Improving a minibinder against an Actinomyces oris HTH protein

The target is an HTH psq-type domain-containing protein from Actinomyces oris. Its site centers on a helix that mixes small hydrophobic side chains with acidic ones, with arginines nearby.

Target sequence: MATPPPQHLRQHHTRLTPVQKDEVIAVYQRGVPVGEICQRYGISKQQVSDLRNARGIPRRPRGLSDEQKRQAEQHYLAGQSCATIGRQFGVHAETVRRYLHTTGVALRPRPGAT

Starting binder, 80 residues: GSEEFEEYKRDYKRSFSELLRKYRYLLNRYKNDPKSMSYDEYDEMLELRDLLIYLYKRFLKRAEKNKKEKGKGGKHHKHQ

The predicted pose of the binder on its target:
């Protein structure tokens, strides 16, 4: 099922419990995409932004900088996963994977497949 | 108050237990048969680890604050 849970509130003003607020901040800082956070918790992007601001957490960059691009390839060739690299740079793993694909680096199978 | 902390504690216990079960499942697979784990499952395992640590630290902070308030105020809300 690729759709958001239907039982979660579809209203943009759903209150999060204190534990849910902690969860949202934790996954945000790990680099989870805001859209996925919204789907998981039944909240709007504005609610994520408001919570982030209330906790003093700066916005994550959405793309790789030129320096991060160079380091991403180095980290990947040294064995780090795209998700680990993405968390280091504050971007989603898919952003890292897409960049590495454009460089011609042969992407490894999933961990544990080899 | 005390009722709010007890509700928070129940919610915390439920959420933490669910996440911990998932983390232990993935961790055991990683330790015993890492070749069975997809890239997404490995990433999920690391996310769960960090989330569990953060939630635990937040719980300790709230529990200490609640204990401090109960000791200072002479509150008599110790039930259930």
């Amino acid at each position: 099922m690729a759709t958001p849970p239907p039982q979660h509130l579809r209203q943009h003003h759903t209150r999060l419990t204190p534990v849910q607020k902690d969860e949202v901040i934790a996954v945000y800082q790990r680099g989870v995409p805001v859209g996925e956070i919204c789907q998981r918790y039944g909240i709007s992007k504005q609610q994520v932004s408001d919570l982030r601001n209330a906790r003093g957490i700066p916005r994550r960059p959405r793309g790789l900088s030129d320096e991060q691009k160079r380091q991403a390839e180095q980290h990947y060739l040294a064995g780090q996963s795209c998700a680990t690299i993405g968390r280091q740079f504050g971007v989603h793993a898919e952003t890292v994977r897409r960049y590495l694909h454009t460089t011609g680096v042969a992407l490894r199978p999933r961990p544990g497949a080899t | 108050g005390s009722e709010e902390f007890e509700e928070y504690k129940r919610d915390y216990k439920r959420s933490f237990s669910e996440l911990l079960r998932k983390y232990r499942y993935l961790l055991n697979r990683y330790k015993n048969d890492p070749k069975s784990m997809s890239y997404d499952e490995y990433d999920e395992m690391l996310e769960l680890r960090d989330l569990l640590i953060y939630l635990y630290k937040r719980f300790l902070k709230r529990a200490e604050k609640n204990k401090k308030e109960k000791g200072k105020g002479g509150k008599h809300h110790k039930h259930q």

Structures and changes in binding alike come from computational prediction, not laboratory measurement.

At the start, the binder's first helix meets target T17, P18 and V19. Its second helix runs along target D22, E23, A26 and R30 and reaches R40, while binder K35, Y39 and Y42 touch the target's C-terminal region. Each step makes one or two replacements in the baseline, meaning the best design so far. Replacements always refer to binder residues.

1. D11N and Y54R go in together. On the first helix, binder D11 hydrogen-bonds to target T17 and rests against V19; on the second, binder Y54 lies over target D22 and A26. This variant is predicted to be a far weaker binder than the baseline and is dropped. It cannot be placed reliably on the target. Losing the aromatic ring, altering the hydrogen bond, or both could be responsible.

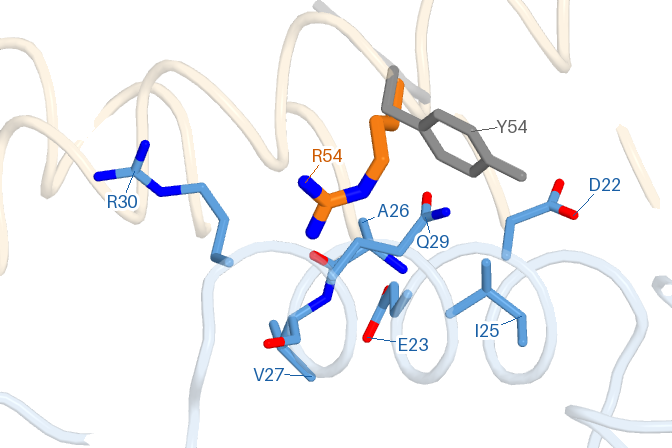
Y54R laid onto the earlier pose near target D22, A26 and R30, with the old side chain gray, the new one orange and target residues blue. Only one of the repeated predictions is pictured each time, with dashes for its possible hydrogen bonds; the discussion ignores those that don't recur across predictions.

2. R58A shortens a second-helix arginine that forms a salt bridge with target D22 but also sits near the positive target R55. Introduced into this binder, R58A is a predicted improvement for binding and becomes the baseline. The alanine only grazes target D22, which gains a salt bridge from binder R62 and a hydrogen bond from binder Y8. Removing the arginine plausibly eases repulsion while letting other side chains serve the same carboxylate.

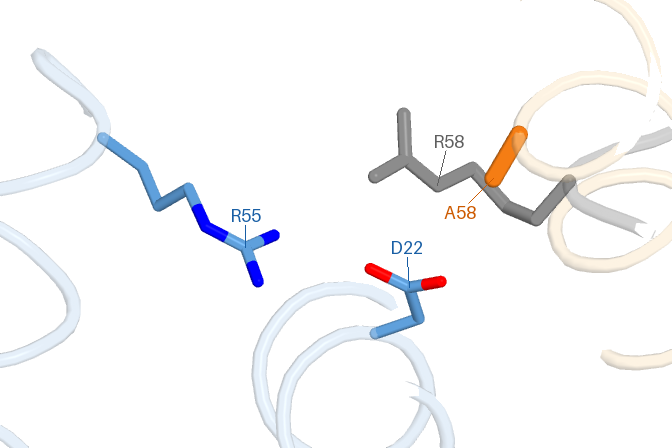
R58A beside target D22 and R55.

3. A58Q puts a longer, neutral side chain where alanine grazes target D22. With A58Q on the binder, predicted affinity roughly matches the baseline, so alanine stays. Glutamine settles against target D22, while the hydrogen bond from binder Y8 disappears. The added contact seems to bring no net benefit.

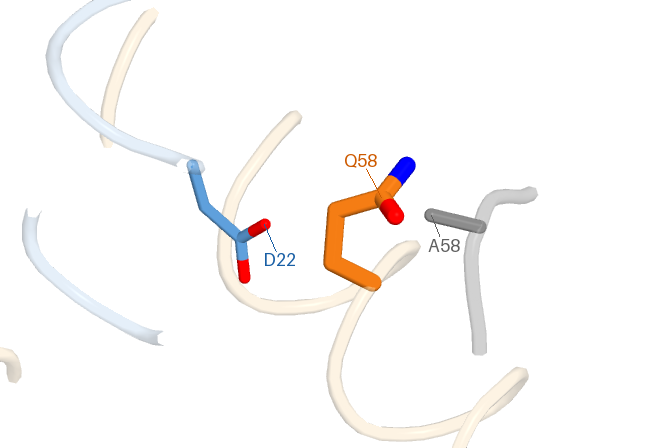
A58Q beside target D22.

4. D11E lengthens a first-helix acid that now only brushes target T17 and V19. With D11E, computed binding comes out about equal to the baseline, and aspartate is retained. Glutamate lies against both residues and hydrogen-bonds to target T17. Binder Y54 also reaches target I25 and binder A58 closes on target D22, but binder Y8 loses its hydrogen bond. A fuller-looking interface need not be a better one.

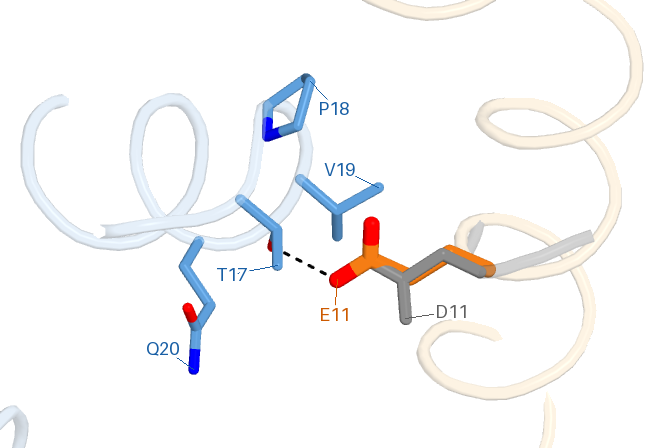
D11E near target T17 and V19, overlaid in the new pose.

5. D50Q removes the charge from a second-helix residue that rests against target R30 in a salt bridge. Relative to the baseline, D50Q is predicted to bind far worse, and it is discarded. No dependable bound arrangement emerges. Glutamine can hydrogen-bond but cannot form an ion pair, which suggests that the negative charge matters here.

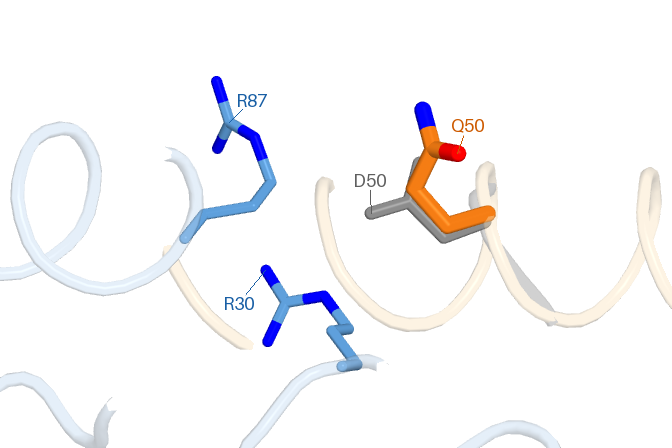
D50Q laid onto the earlier pose near target R30 and R87.

6. Y8M and L55N change both helices. Binder Y8 covers target P18 and V19 and hydrogen-bonds to D22, while binder L55 sits against target D22 and E23. Given this pair, the model would expect greatly diminished binding, so neither is kept. The binder's position becomes uncertain. Losing a ring and making a leucine site polar could each disrupt packing, but their effects cannot be separated.

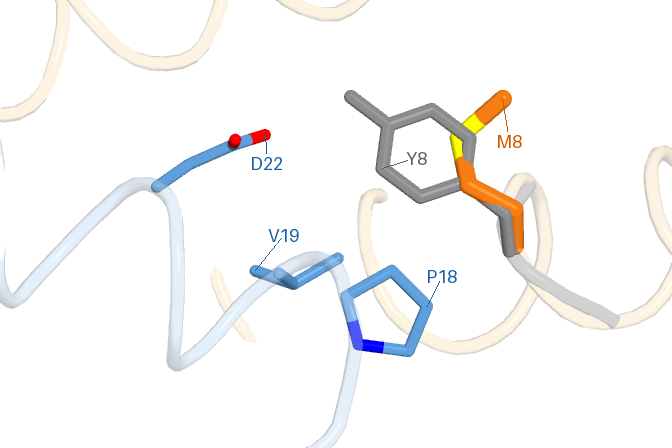
Y8M laid onto the earlier pose near target P18, V19 and D22.

7. L46M exchanges a second-helix leucine, in light contact with target R30, for a more flexible hydrophobic residue. The L46M variant is predicted to be essentially no different from the baseline in binding and is not adopted. Methionine touches target R30 just as lightly, although binder Y39 gains contact with target R97. The position appears peripheral.

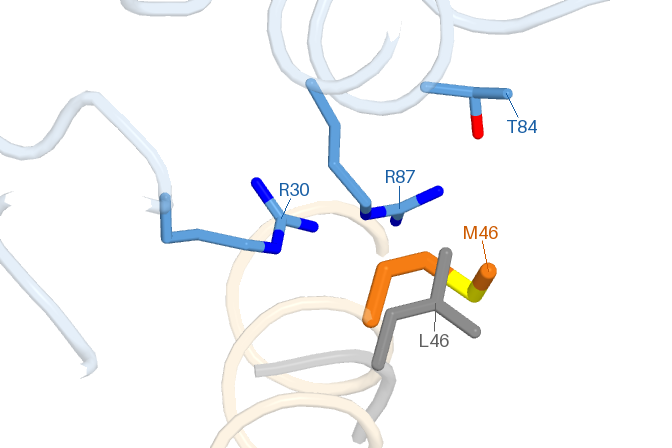
L46M near target R30, T84 and R87.

8. S17G removes a first-helix side chain with no consistent target contact. Introduced into this binder, S17G is a neutral change for modelled binding, and the baseline stands. Glycine finds no partner either, and binder Y8 loses its hydrogen bond to target D22. That bond looks dispensable, since it again vanishes without an evident cost.

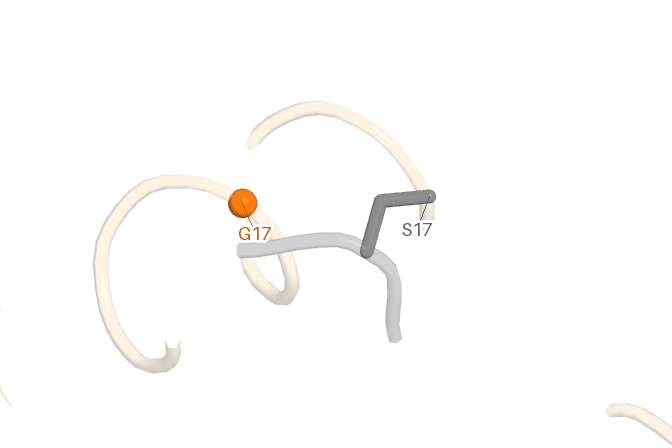
S17G, with no target residue close enough to draw.

9. A58N places a short amide on the second helix, where alanine skims target D22. With A58N on the binder, predicted affinity is sharply decreased relative to the baseline, so alanine remains. Asparagine lies against target D22, as the tolerated glutamine does in step 3. The contacts do not explain the difference, though asparagine's poorer fit to helical backbones may contribute.

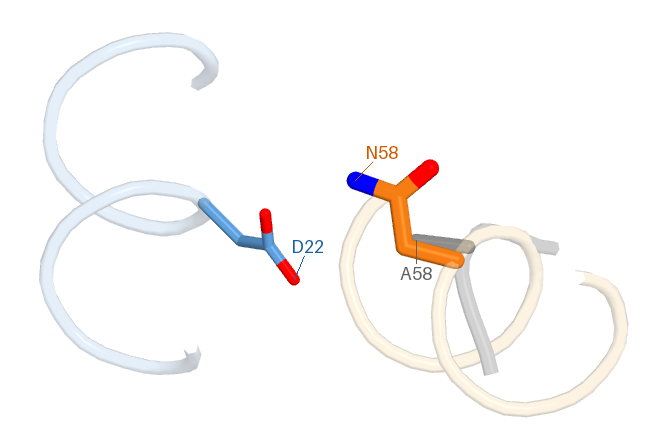
A58N beside target D22.

10. E47Y substitutes an aromatic ring for a second-helix glutamate that leans on target R30 and forms a salt bridge with target R40. With E47Y, computed binding comes out far weaker than for the baseline, and the replacement is rejected. The model finds no convincing placement. An acid probably suits this pair of arginines better than a bulky, neutral ring.

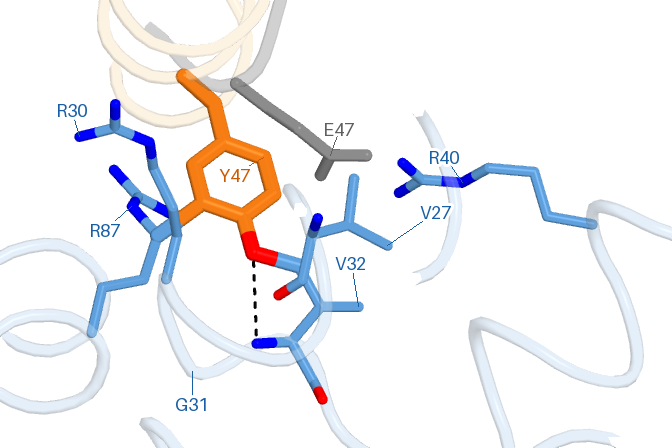
E47Y near target V27, R30, V32 and R40.

11. R62M neutralizes the second-helix arginine that pairs with target D22 near target R55. Relative to the baseline, R62M is expected to bind far worse, so arginine stays. The complex is no longer well defined. Unlike in step 2, binder R58 and R62 are now both gone, and losing the salt bridge likely outweighs any relief from repulsion.

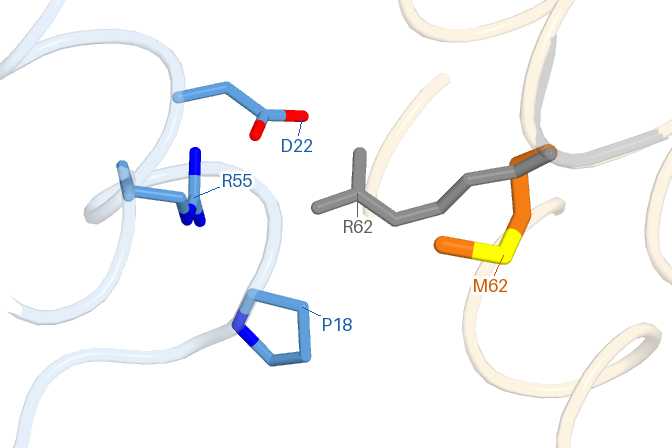
R62M laid onto the earlier pose near target P18, D22 and R55.

12. D43A and A58V both alter the second helix, where binder D43 contacts target A83 and binder A58 brushes target D22. Given these replacements, the model would expect severely diminished binding, and both are dropped. There is no trustworthy structure to inspect. The branched valine may fit the helix poorly, or the lost aspartate may matter; this step cannot tell which.

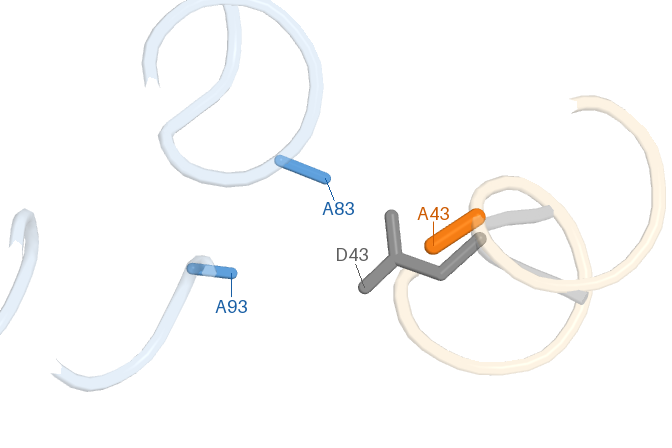
D43A laid onto the earlier pose near target A83 and A93.

13. L19H puts a polar ring in place of a first-helix leucine that scarcely reaches target E23. The L19H variant is predicted to be a stronger binder than the baseline and takes its place. Binder H19 and S15 both now hydrogen-bond to target E23. Binder Y54 gains contact with target I25, while binder Y8 gives up its hydrogen bond. Supplying the target carboxylate with polar partners is the likely benefit.

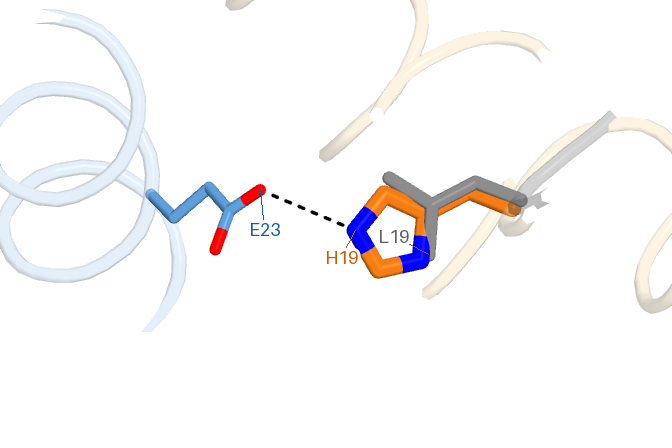
L19H beside target E23, overlaid in the new pose.

14. L55Y enlarges the second-helix leucine nestled against target D22 and E23. Introduced into this binder, L55Y is a major predicted setback for binding, and leucine is kept. The variant has no reliable docked position. Tyrosine may be too large for this space; step 6 is also compatible with a preference for leucine, though it does not isolate one.

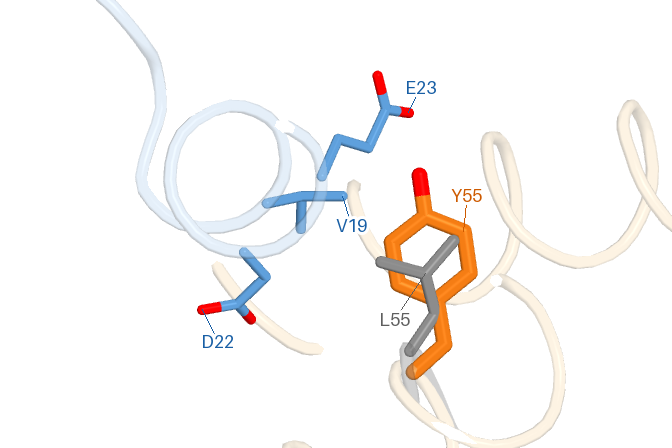
L55Y near target V19, D22 and E23.

15. S15R and S17G replace two first-helix serines. Binder S15 hydrogen-bonds to target E23, while binder S17 has no lasting target partner. With both on the binder, predicted affinity is increased relative to the baseline, and the pair is carried forward. Arginine stretches along target V19, Q20 and E23 and forms a salt bridge with the last; glycine stays out of the interface. Because S17G alone is neutral on an earlier baseline, S15R probably supplies the gain through its reach and charge.

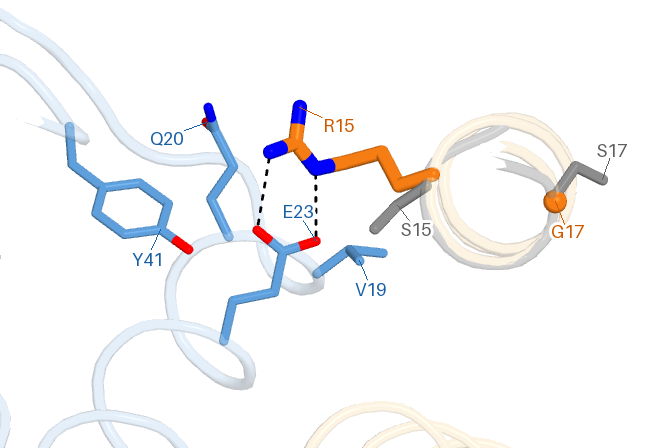
S15R and S17G, with target V19, Q20, E23 and Y41.

16. R21K and L46M are conservative exchanges. Binder R21 on the first helix makes no persistent target contact, and binder L46 on the second just reaches target R30. With both, modelled binding comes out about equal to the baseline, which is left unchanged. Lysine stays clear of the target and methionine keeps the same glancing contact, presumably leaving the important interactions undisturbed.

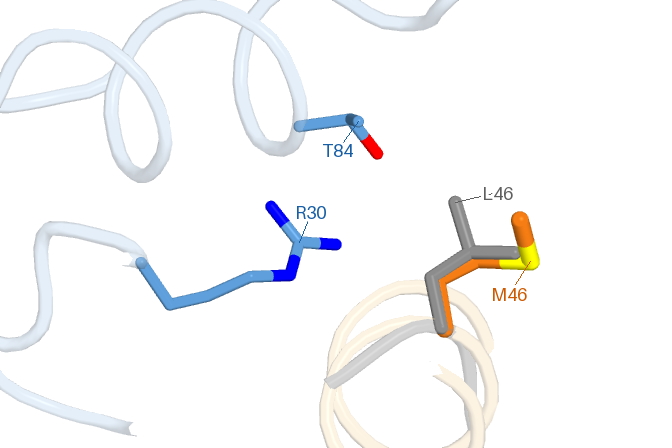
L46M near target R30 and T84, overlaid in the new pose.

17. R15F and Y54F put phenylalanine on each helix. Binder R15 lies along target V19 and Q20 and pairs with E23, while binder Y54 covers target D22, I25 and A26. Relative to the baseline, the variant is predicted to bind far worse and is set aside. Binder F15 still meets target V19 and Q20 but loses E23, binder F54 keeps the tyrosine's partners, and the binder shifts on the target. The lost salt bridge is a plausible cause, although the missing tyrosine hydroxyl cannot be ruled out.

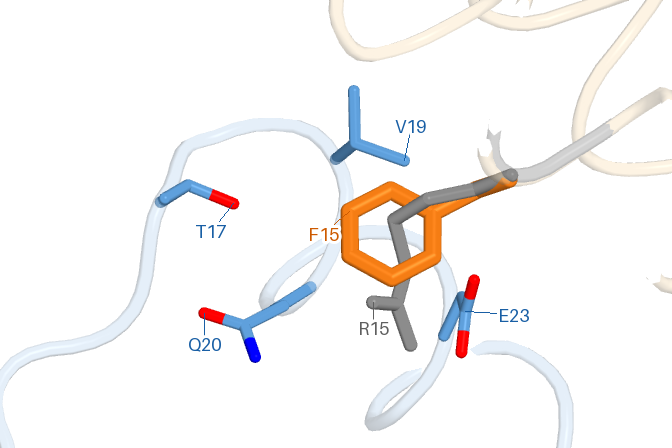
R15F near target V19, Q20 and E23, overlaid in the new pose.

The best design is the baseline from step 15, carrying S15R, S17G, L19H and R58A. It is predicted to bind far better than the starting design, and its interface is modelled with confidence.

Final sequence: GSEEFEEYKRDYKRRFGEHLRKYRYLLNRYKNDPKSMSYDEYDEMLELRDLLIYLYKAFLKRAEKNKKEKGKGGKHHKHQ

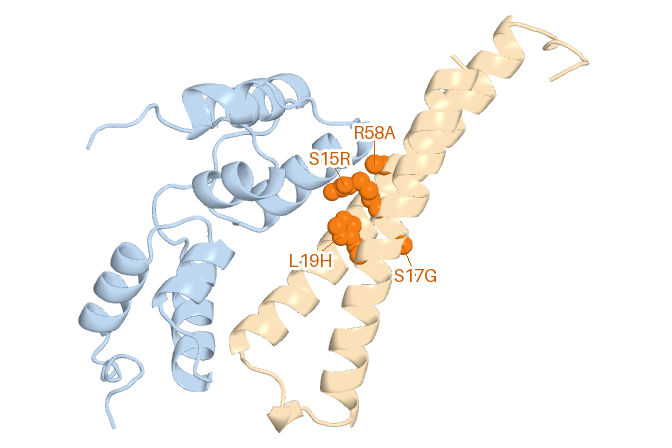
The final complex, with the target pale blue, the binder pale orange and side chains that differ from the start as orange spheres.

The predictions favor a binder that answers this target's charges locally. Binder positions 47 and 50 are best served by acids facing target R40 and R30. Target D22 calls for arginine at binder position 62, and target E23 for arginine at binder position 15 with a hydrogen-bonding histidine at 19. At binder position 58, alanine or glutamine is preferred to a second arginine near target R55.

Around these polar pairs, the favored design packs binder L51, Y54 and L55 against the target helix from D22 to A26, with binder Y8 and D11 covering target T17 to V19. The evidence for these side chains is less direct, coming mostly from contacts and paired replacements, and glutamate does about as well at binder position 11. Binder positions 17, 21 and 46 tolerate the changes tried, with no clear gain of their own. The predictions argue against neutralizing binder positions 47, 50 or 62, against tyrosine at 55 or asparagine at 58, and against phenylalanine at both 15 and 54.